The target is a FAS1-like dehydratase domain-containing protein from a Dehalococcoidia bacterium.

Target sequence: MEYGQLEAGQVVSSHSYCLDSALVSDYVKAVQDDSGTLIDAEGHELVPAMAVAALSIRGVVEDLRIPGGTLHVGQEFEFSGAVAVGQSVDCVATLAQNSVRGDWRFLVVDCKVSRENDAEVMKGKSTIMIPADLGPREVGQ

Starting binder sequence: EDFKPVLVRVRAKDKYLNREYDYLIYLKGDEIYVYDFRNKKEIKLSKEDAEKILGFPVGLLFR

In silico complex, binder last:
Amino acid sequence: MEYGQLEAGQVVSSHSYCLDSALVSDYVKAVQDDSGTLIDAEGHELVPAMAVAALSIRGVVEDLRIPGGTLHVGQEFEFSGAVAVGQSVDCVATLAQNSVRGDWRFLVVDCKVSRENDAEVMKGKSTIMIPADLGPREVGQ
Amino acid sequence: EDFKPVLVRVRAKDKYLNREYDYLIYLKGDEIYVYDFRNKKEIKLSKEDAEKILGFPVGLLFR
């Protein structure tokens, strides 16, 4: 794929993940979170909101094959629901903007995370600056 | 040089838990740091751990 061929409105990443206890444990340890486990009103252990966010961005980076030299200049998230440990989510990312300005290509990507029955968990917006002379990183590096 | 390039500013609103998050992820030398503006706390991360938080391999953000 060439970045210049990507169009606004195009789905650029789509993944389903099961958010199990191992994923949560790895995240909590990595960020040194000592705030304790969140439990919903029904007694379900919740996945930390920022772990869900990180997972959604990982799919975008992988599918767009974001090259070295890229700047991640803006990241916003809005959570309207939660994910219990053991639930699965669908992470879908849609291109909102693809423009070249000076030496940089700006990609703006809208991310959405939902549970079963399209119950919304998160919306995100990523602003990424890629050197205009670079394309997607090569497979197998 | 006392230059600290910023990798990303992360802002989030959680309407379900009524929380806000504001983080700055940046470098000091070869090491990655997260500053939590809400709690005024700095956390040092390995490159692997930063990838888990950001979803990016850190090497892809620098040459």

All structures and binding outcomes here are computer predictions, with designs compared by a model's score for the interface rather than by experiment.

## Position 10

What does V10A do in the binder's first strand? Predicted affinity falls, so the starting design remains the template, the best design so far. Valine rests against target Q75 and F77, whereas the alanine variant cannot be placed reliably. Valine's branched side chain probably supplies both packing and a preference for strand structure.

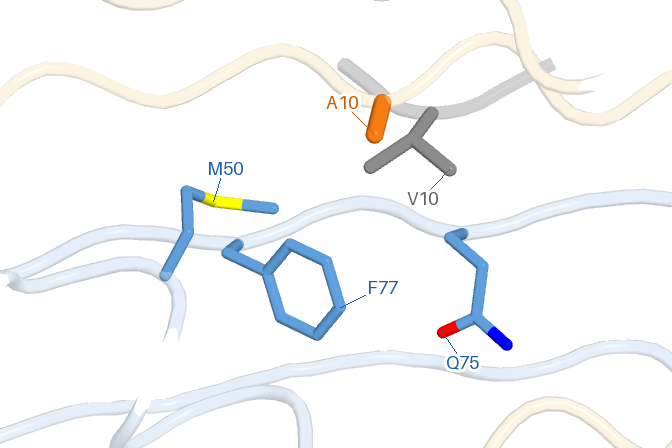
V10A near target M50, Q75 and F77, with the old side chain gray, the new one orange and target residues blue. Dashes in these pictures mark polar contacts in a single prediction; the text goes by what most predictions agree on, which may be fewer bonds.

## Positions 12 and 17

How does the binder fare with A12H and L17Q? The variant scores below the template and is dropped. Its pose is uncertain. Binder A12 lies against target F77, while loop residue L17 only grazes target L38. Histidine may be too large for alanine's place, though the replacements are not tested separately.

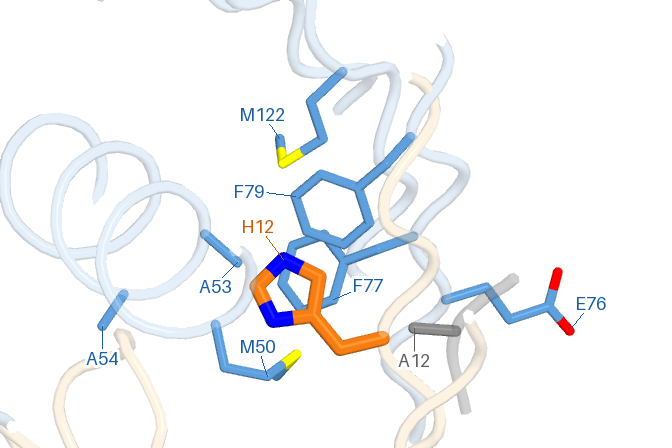
A12H, with the variant laid onto the earlier design's pose, near target M50, F77 and F79.

## Position 49

What follows from D49Q in the binder's helix? Predicted affinity rises, and this variant becomes the template. Both side chains touch target A30, and binder L61 gains contact with target H72. Neutral glutamine may suit a nonpolar neighbor better than charged aspartate does, and it generally favors helices more.

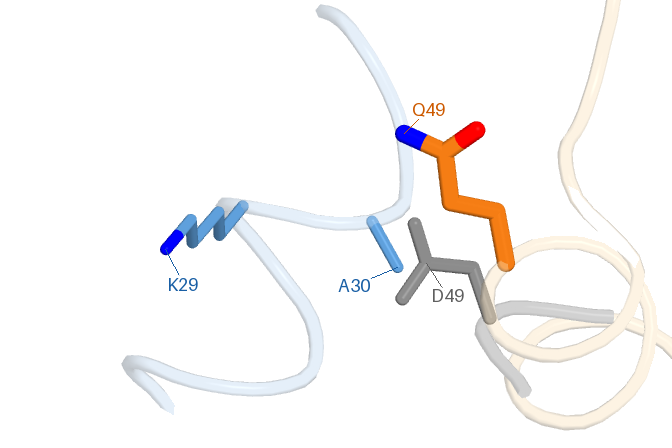
D49Q beside target K29 and A30.

## Positions 53 and 55

What is the effect of I53V with G55F? The pair is predicted to be damaging and is set aside. No dependable pose emerges. In the template, binder I53 leans on target V31, and G55 sits in a loop just reaching target A54, I57 and R58. Valine could weaken the helix's packing, or phenylalanine could crowd a turn that needs glycine.

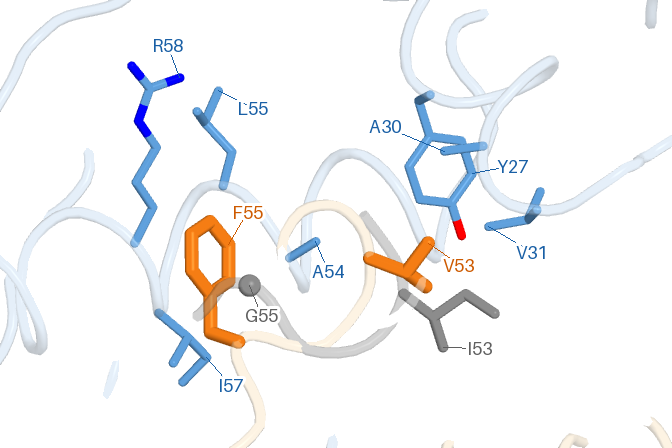
I53V and G55F near target V31, A54, I57 and R58.

## Positions 11, 17 and 19

What happens with R11N, L17Y and R19E together? Predicted affinity decreases sharply, and the template stays. The model cannot settle on a placement. Binder R11 forms backbone hydrogen bonds with target Q75 and F77 and a salt bridge with E76, whereas binder L17 and R19 make little contact here. Asparagine cannot supply that salt bridge, a plausible cost, although any of the replacements could contribute.

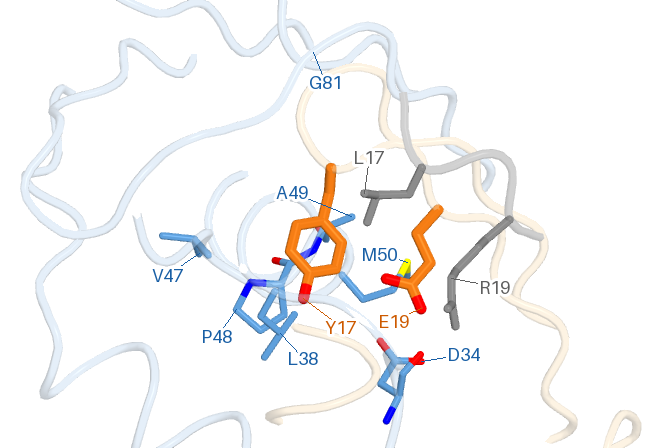
L17Y and R19E, with the variant laid onto the earlier design's pose, near target D34, L38 and M50.

## Positions 21 and 63

How do Y21E and R63E compare with the template? They are inferior by the score and are not kept. The variant's position on the target is unresolved. Binder Y21, in the second strand, covers target M50, while terminal R63 only brushes target G69. Putting a charge where an aromatic ring meets methionine seems the likelier problem.

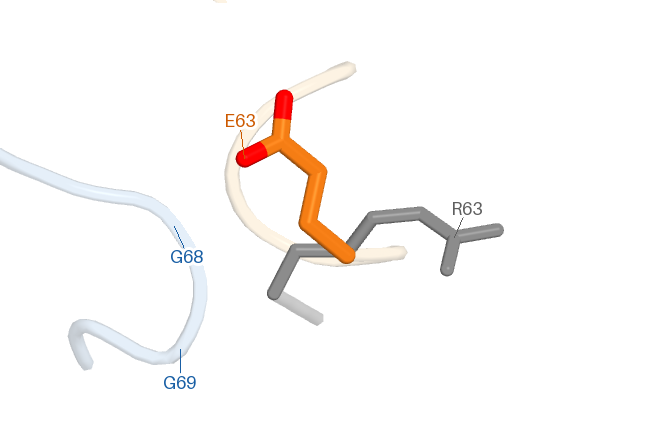
R63E beside target G68 and G69.

## Positions 36 and 61

What comes of D36N with L61F? The combination is predicted to be advantageous, and both enter the template. Binder position 36 has no lasting target contact in either form. In the binder's final loop, L61 meets target H72, whereas F61 reaches V73, and neighboring L60 gains contact with target I66. The broader ring may seat this loop better, though D36N could act indirectly.

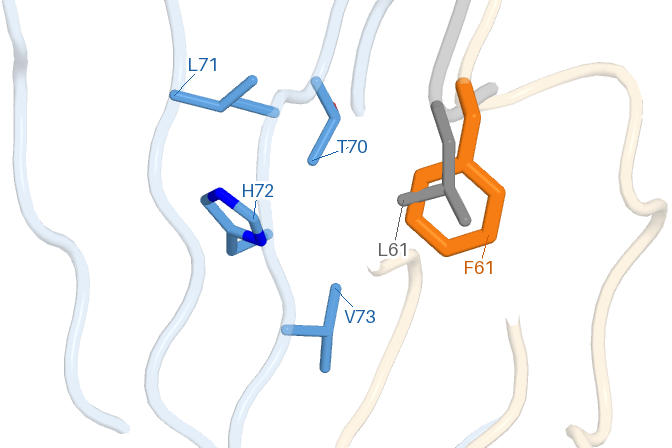
L61F alongside target T70, L71, H72 and V73.

## Positions 23 and 54

Where do Y23R and L54V leave the design? Predicted affinity falls, and neither is retained. Like tyrosine, binder R23 contacts target M50, and it adds a hydrogen bond to target Y27. Helix position 54 touches the target only lightly either way. The new bond may not repay placing a charge beside methionine, or valine may unsettle the helix.

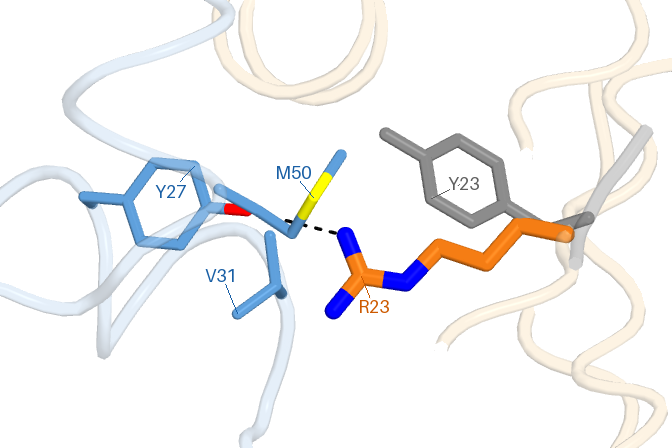
Y23R among target Y27, V31 and M50.

## Positions 46 and 52

What changes with S46T and K52I? Predicted affinity increases, giving a new template. Binder loop position 46 stays out of steady contact. In the helix, K52 meets target A30, but I52 spreads across target D26, Y27 and A30. Wider nonpolar packing on this target helix is a reasonable explanation, although S46T may share the credit.

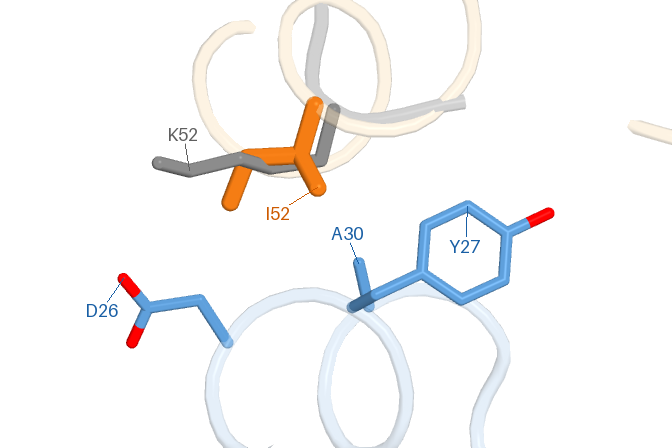
K52I against target D26, Y27 and A30.

## Positions 60 and 62

How does the binder's final loop respond to L60N and F62L? This variant scores below the template and is discarded. Binder N60 keeps the backbone hydrogen bonds to target G69 and T70 and adds a bond to the backbone of I66. L62, however, lacks the backbone bond that F62 makes to target G69. Smaller side chains may hold this loop less securely, even with a new polar contact.

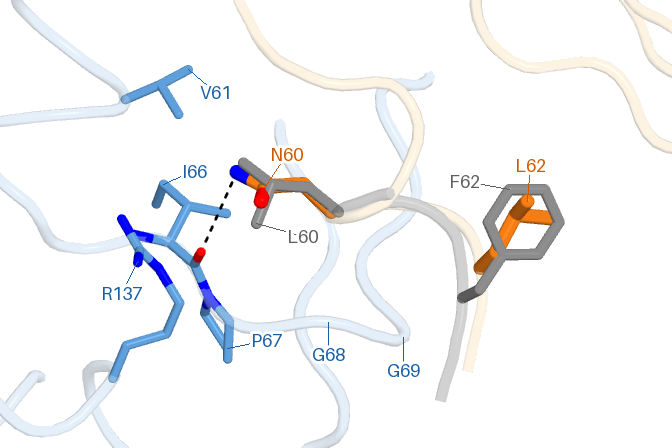
L60N and F62L near target V61, I66, G68 and G69.

## Positions 8 and 43

What results from V8N with I43K? The pair is predicted to be severely damaging, so the template is unchanged. Binder V8 nestles against target H72 and Q75, and I43 against target Q32, but their replacements only skim these sites. Binder K44 also loses its backbone hydrogen bond to target Q32. Exchanging branched, nonpolar strand residues for polar ones appears to loosen two separate parts of the interface.

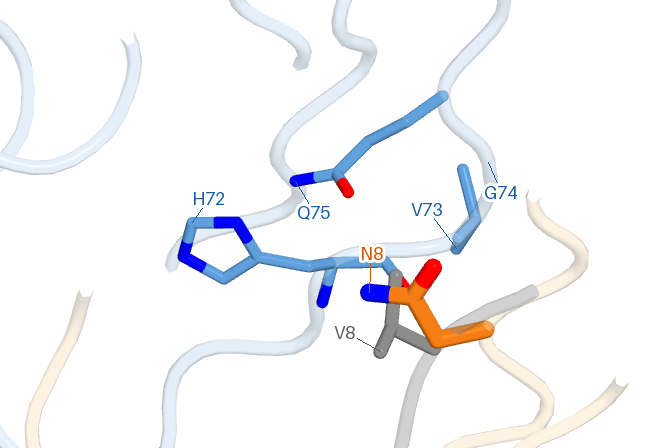
V8N beside target H72, V73, G74 and Q75.

## Positions 16 and 63

What do Y16E and R63G do? Predicted affinity decreases, and the pair is left behind. Binder Y16 lies across the target loop of S80, G81 and A82, whereas glutamate retains only G81. Binder position 63 remains at the fringe of target G68 and G69. Losing the ring's broad coverage probably matters more.

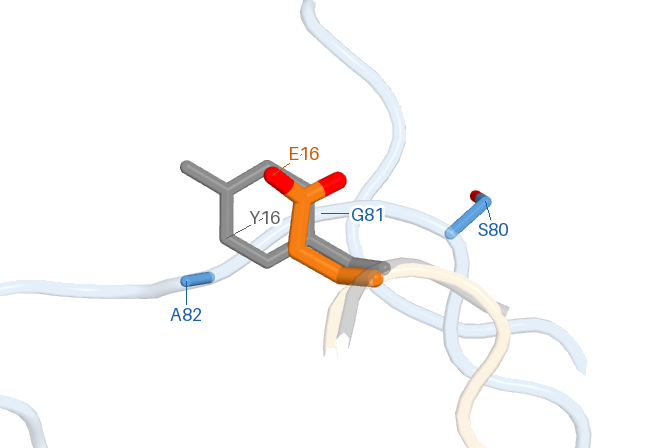
Y16E beside target S80, G81 and A82.

## Positions 17 and 61

How does L17N with F61Y perform? The pair is predicted to be tolerated, scoring about level with the template, which stays. Binder position 17 trades a faint contact with target L38 for one with L46. Binder F61 rests on target H72, while Y61 only grazes G69 and T70. The contacts do not explain why this lighter touch costs so little.

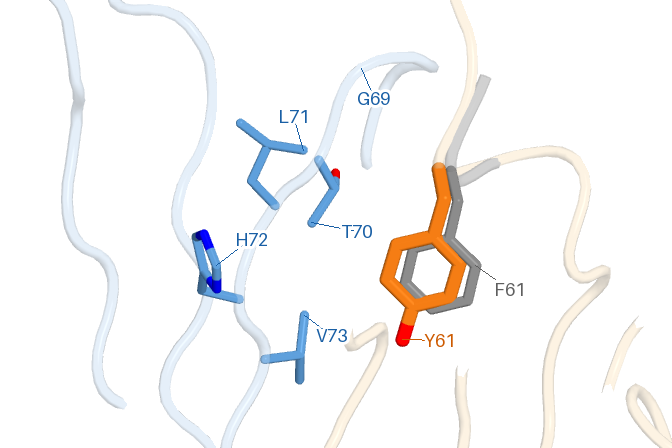
F61Y near target G69, T70 and H72.

## Positions 23, 61 and 63

What is the outcome of Y23F, F61I and R63K? The variant is inferior by the score and is not adopted. Binder F23 still meets target M50, and K63 remains peripheral. I61 gives up the ring's contact with target H72 and forms a backbone hydrogen bond to G69, while binder F62 loses its own. This suggests a less favorable loop arrangement, although the missing hydroxyl at position 23 could also matter.

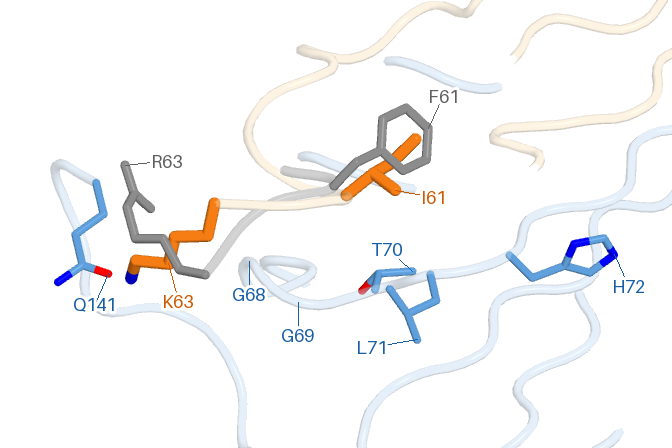
F61I and R63K near target G68, G69 and H72.

## Positions 5, 34 and 63

What happens on combining P5R, V34M and R63Q? Predicted affinity rises, and all three join the template. Binder P5 has no stable target contact, but R5 lies against target L71 and hydrogen-bonds to its backbone. Binder L7 gains backbone bonds to target H72 and V73, and R9 to V73, although V8 loses contact with target Q75. M34 makes no steady contact, and Q63 stays marginal.

Proline lacks a backbone NH and often interrupts strands, so its removal plausibly lets the pairing extend. No variant isolates that effect.

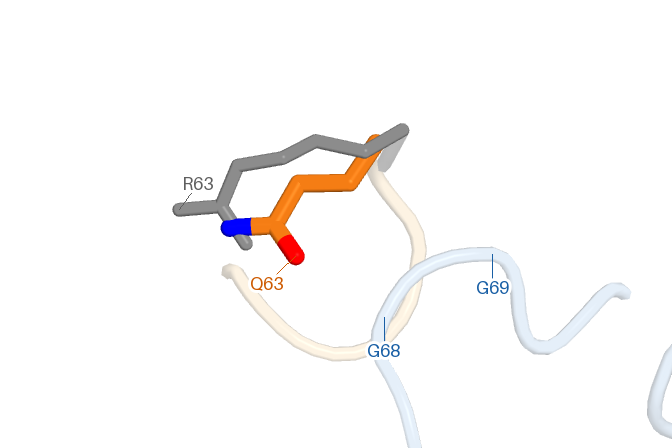
R63Q beside target G68 and G69.

## Positions 6, 9 and 60

How do V6H, R9L and L60T affect the design? Predicted affinity falls steeply, and the template stands. Binder position 6 loses its light contact with target L71 and H72. L9 keeps the backbone bond to target Q75 but not V73, while binder R5 releases target L71 and L7 loses its bond to H72.

T60 preserves leucine's backbone bonds but not its packing against target V61, I66 and T70. Added contacts from binder V8 to target Q75 and binder F56 to target H72 apparently cannot offset a frayed strand and a looser loop.

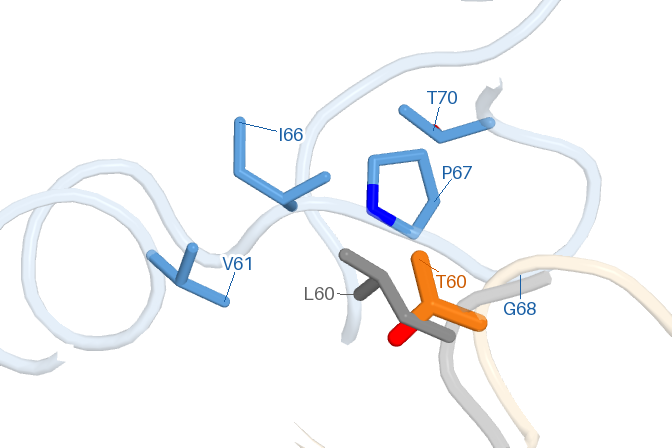
L60T near target V61, I66 and T70.

## Position 13

What does K13R do in the binder's first strand? Predicted affinity is essentially unchanged, and the template keeps lysine. Both residues form backbone hydrogen bonds with target F77 and F79. Because these bonds use the main chain, another long, positive side chain can plausibly serve equally well.

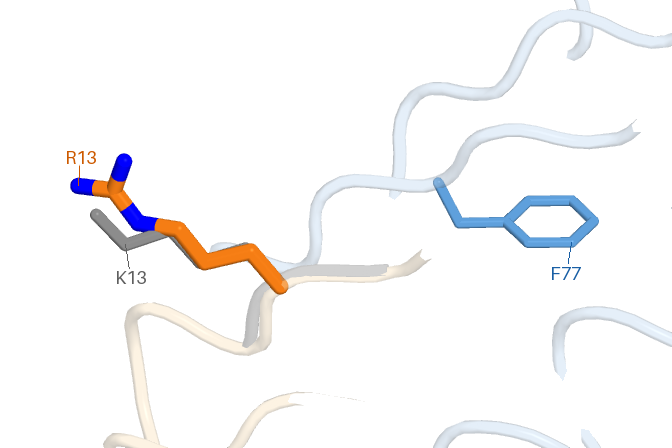
K13R beside target F77.

## The resulting design

The best design carries P5R, V34M, D36N, S46T, D49Q, K52I, L61F and R63Q. It scores far above the start, with a confidently predicted interface.

Final binder sequence: EDFKRVLVRVRAKDKYLNREYDYLIYLKGDEIYMYNFRNKKEIKLTKEQAEIILGFPVGLFFQ

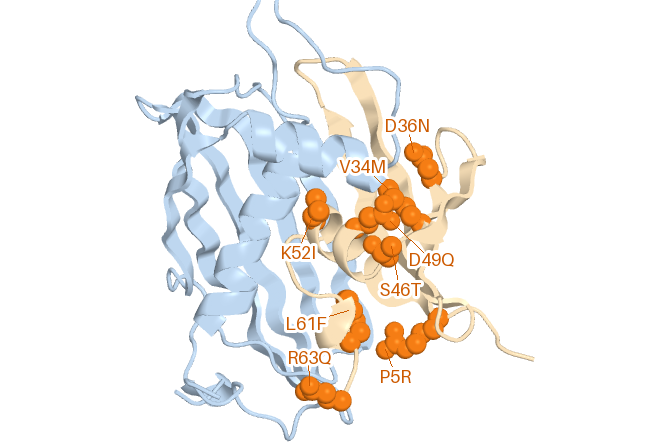
The whole final complex, with the target pale blue, the binder pale orange and side chains that differ from the start as orange spheres.

## What the predictions favor

The predictions favor a long binder strand, from R5 to K15, paired along target L71 to F79. Branched nonpolar side chains suit binder positions 8 and 10, and a small one appears to suit 12. Binder R11 and K15 complement target E76 and E78, while position 13 accepts lysine or arginine.

Beside this strand, the favored design places tyrosine at binder position 16 over target S80 to A82, and at 21 and 23 against target M50. The target helix spanning D26 to V31 is met by neutral Q49 and nonpolar I52 and I53, with binder I43 covering target V31 and Q32. The binder's final loop fares best with bulky nonpolar residues: F56 and L60 around target V61, an aromatic ring at 61, and F62 bonded through its backbone to target G69.

The predictions argue against proline at the start of the pairing strand, shrinking nonpolar contacts, and replacing them with polar or charged groups, even when a hydrogen bond is gained. Only V10A, D49Q and K13R are tested alone, so the other preferences are inferred from combined replacements and modelled contacts.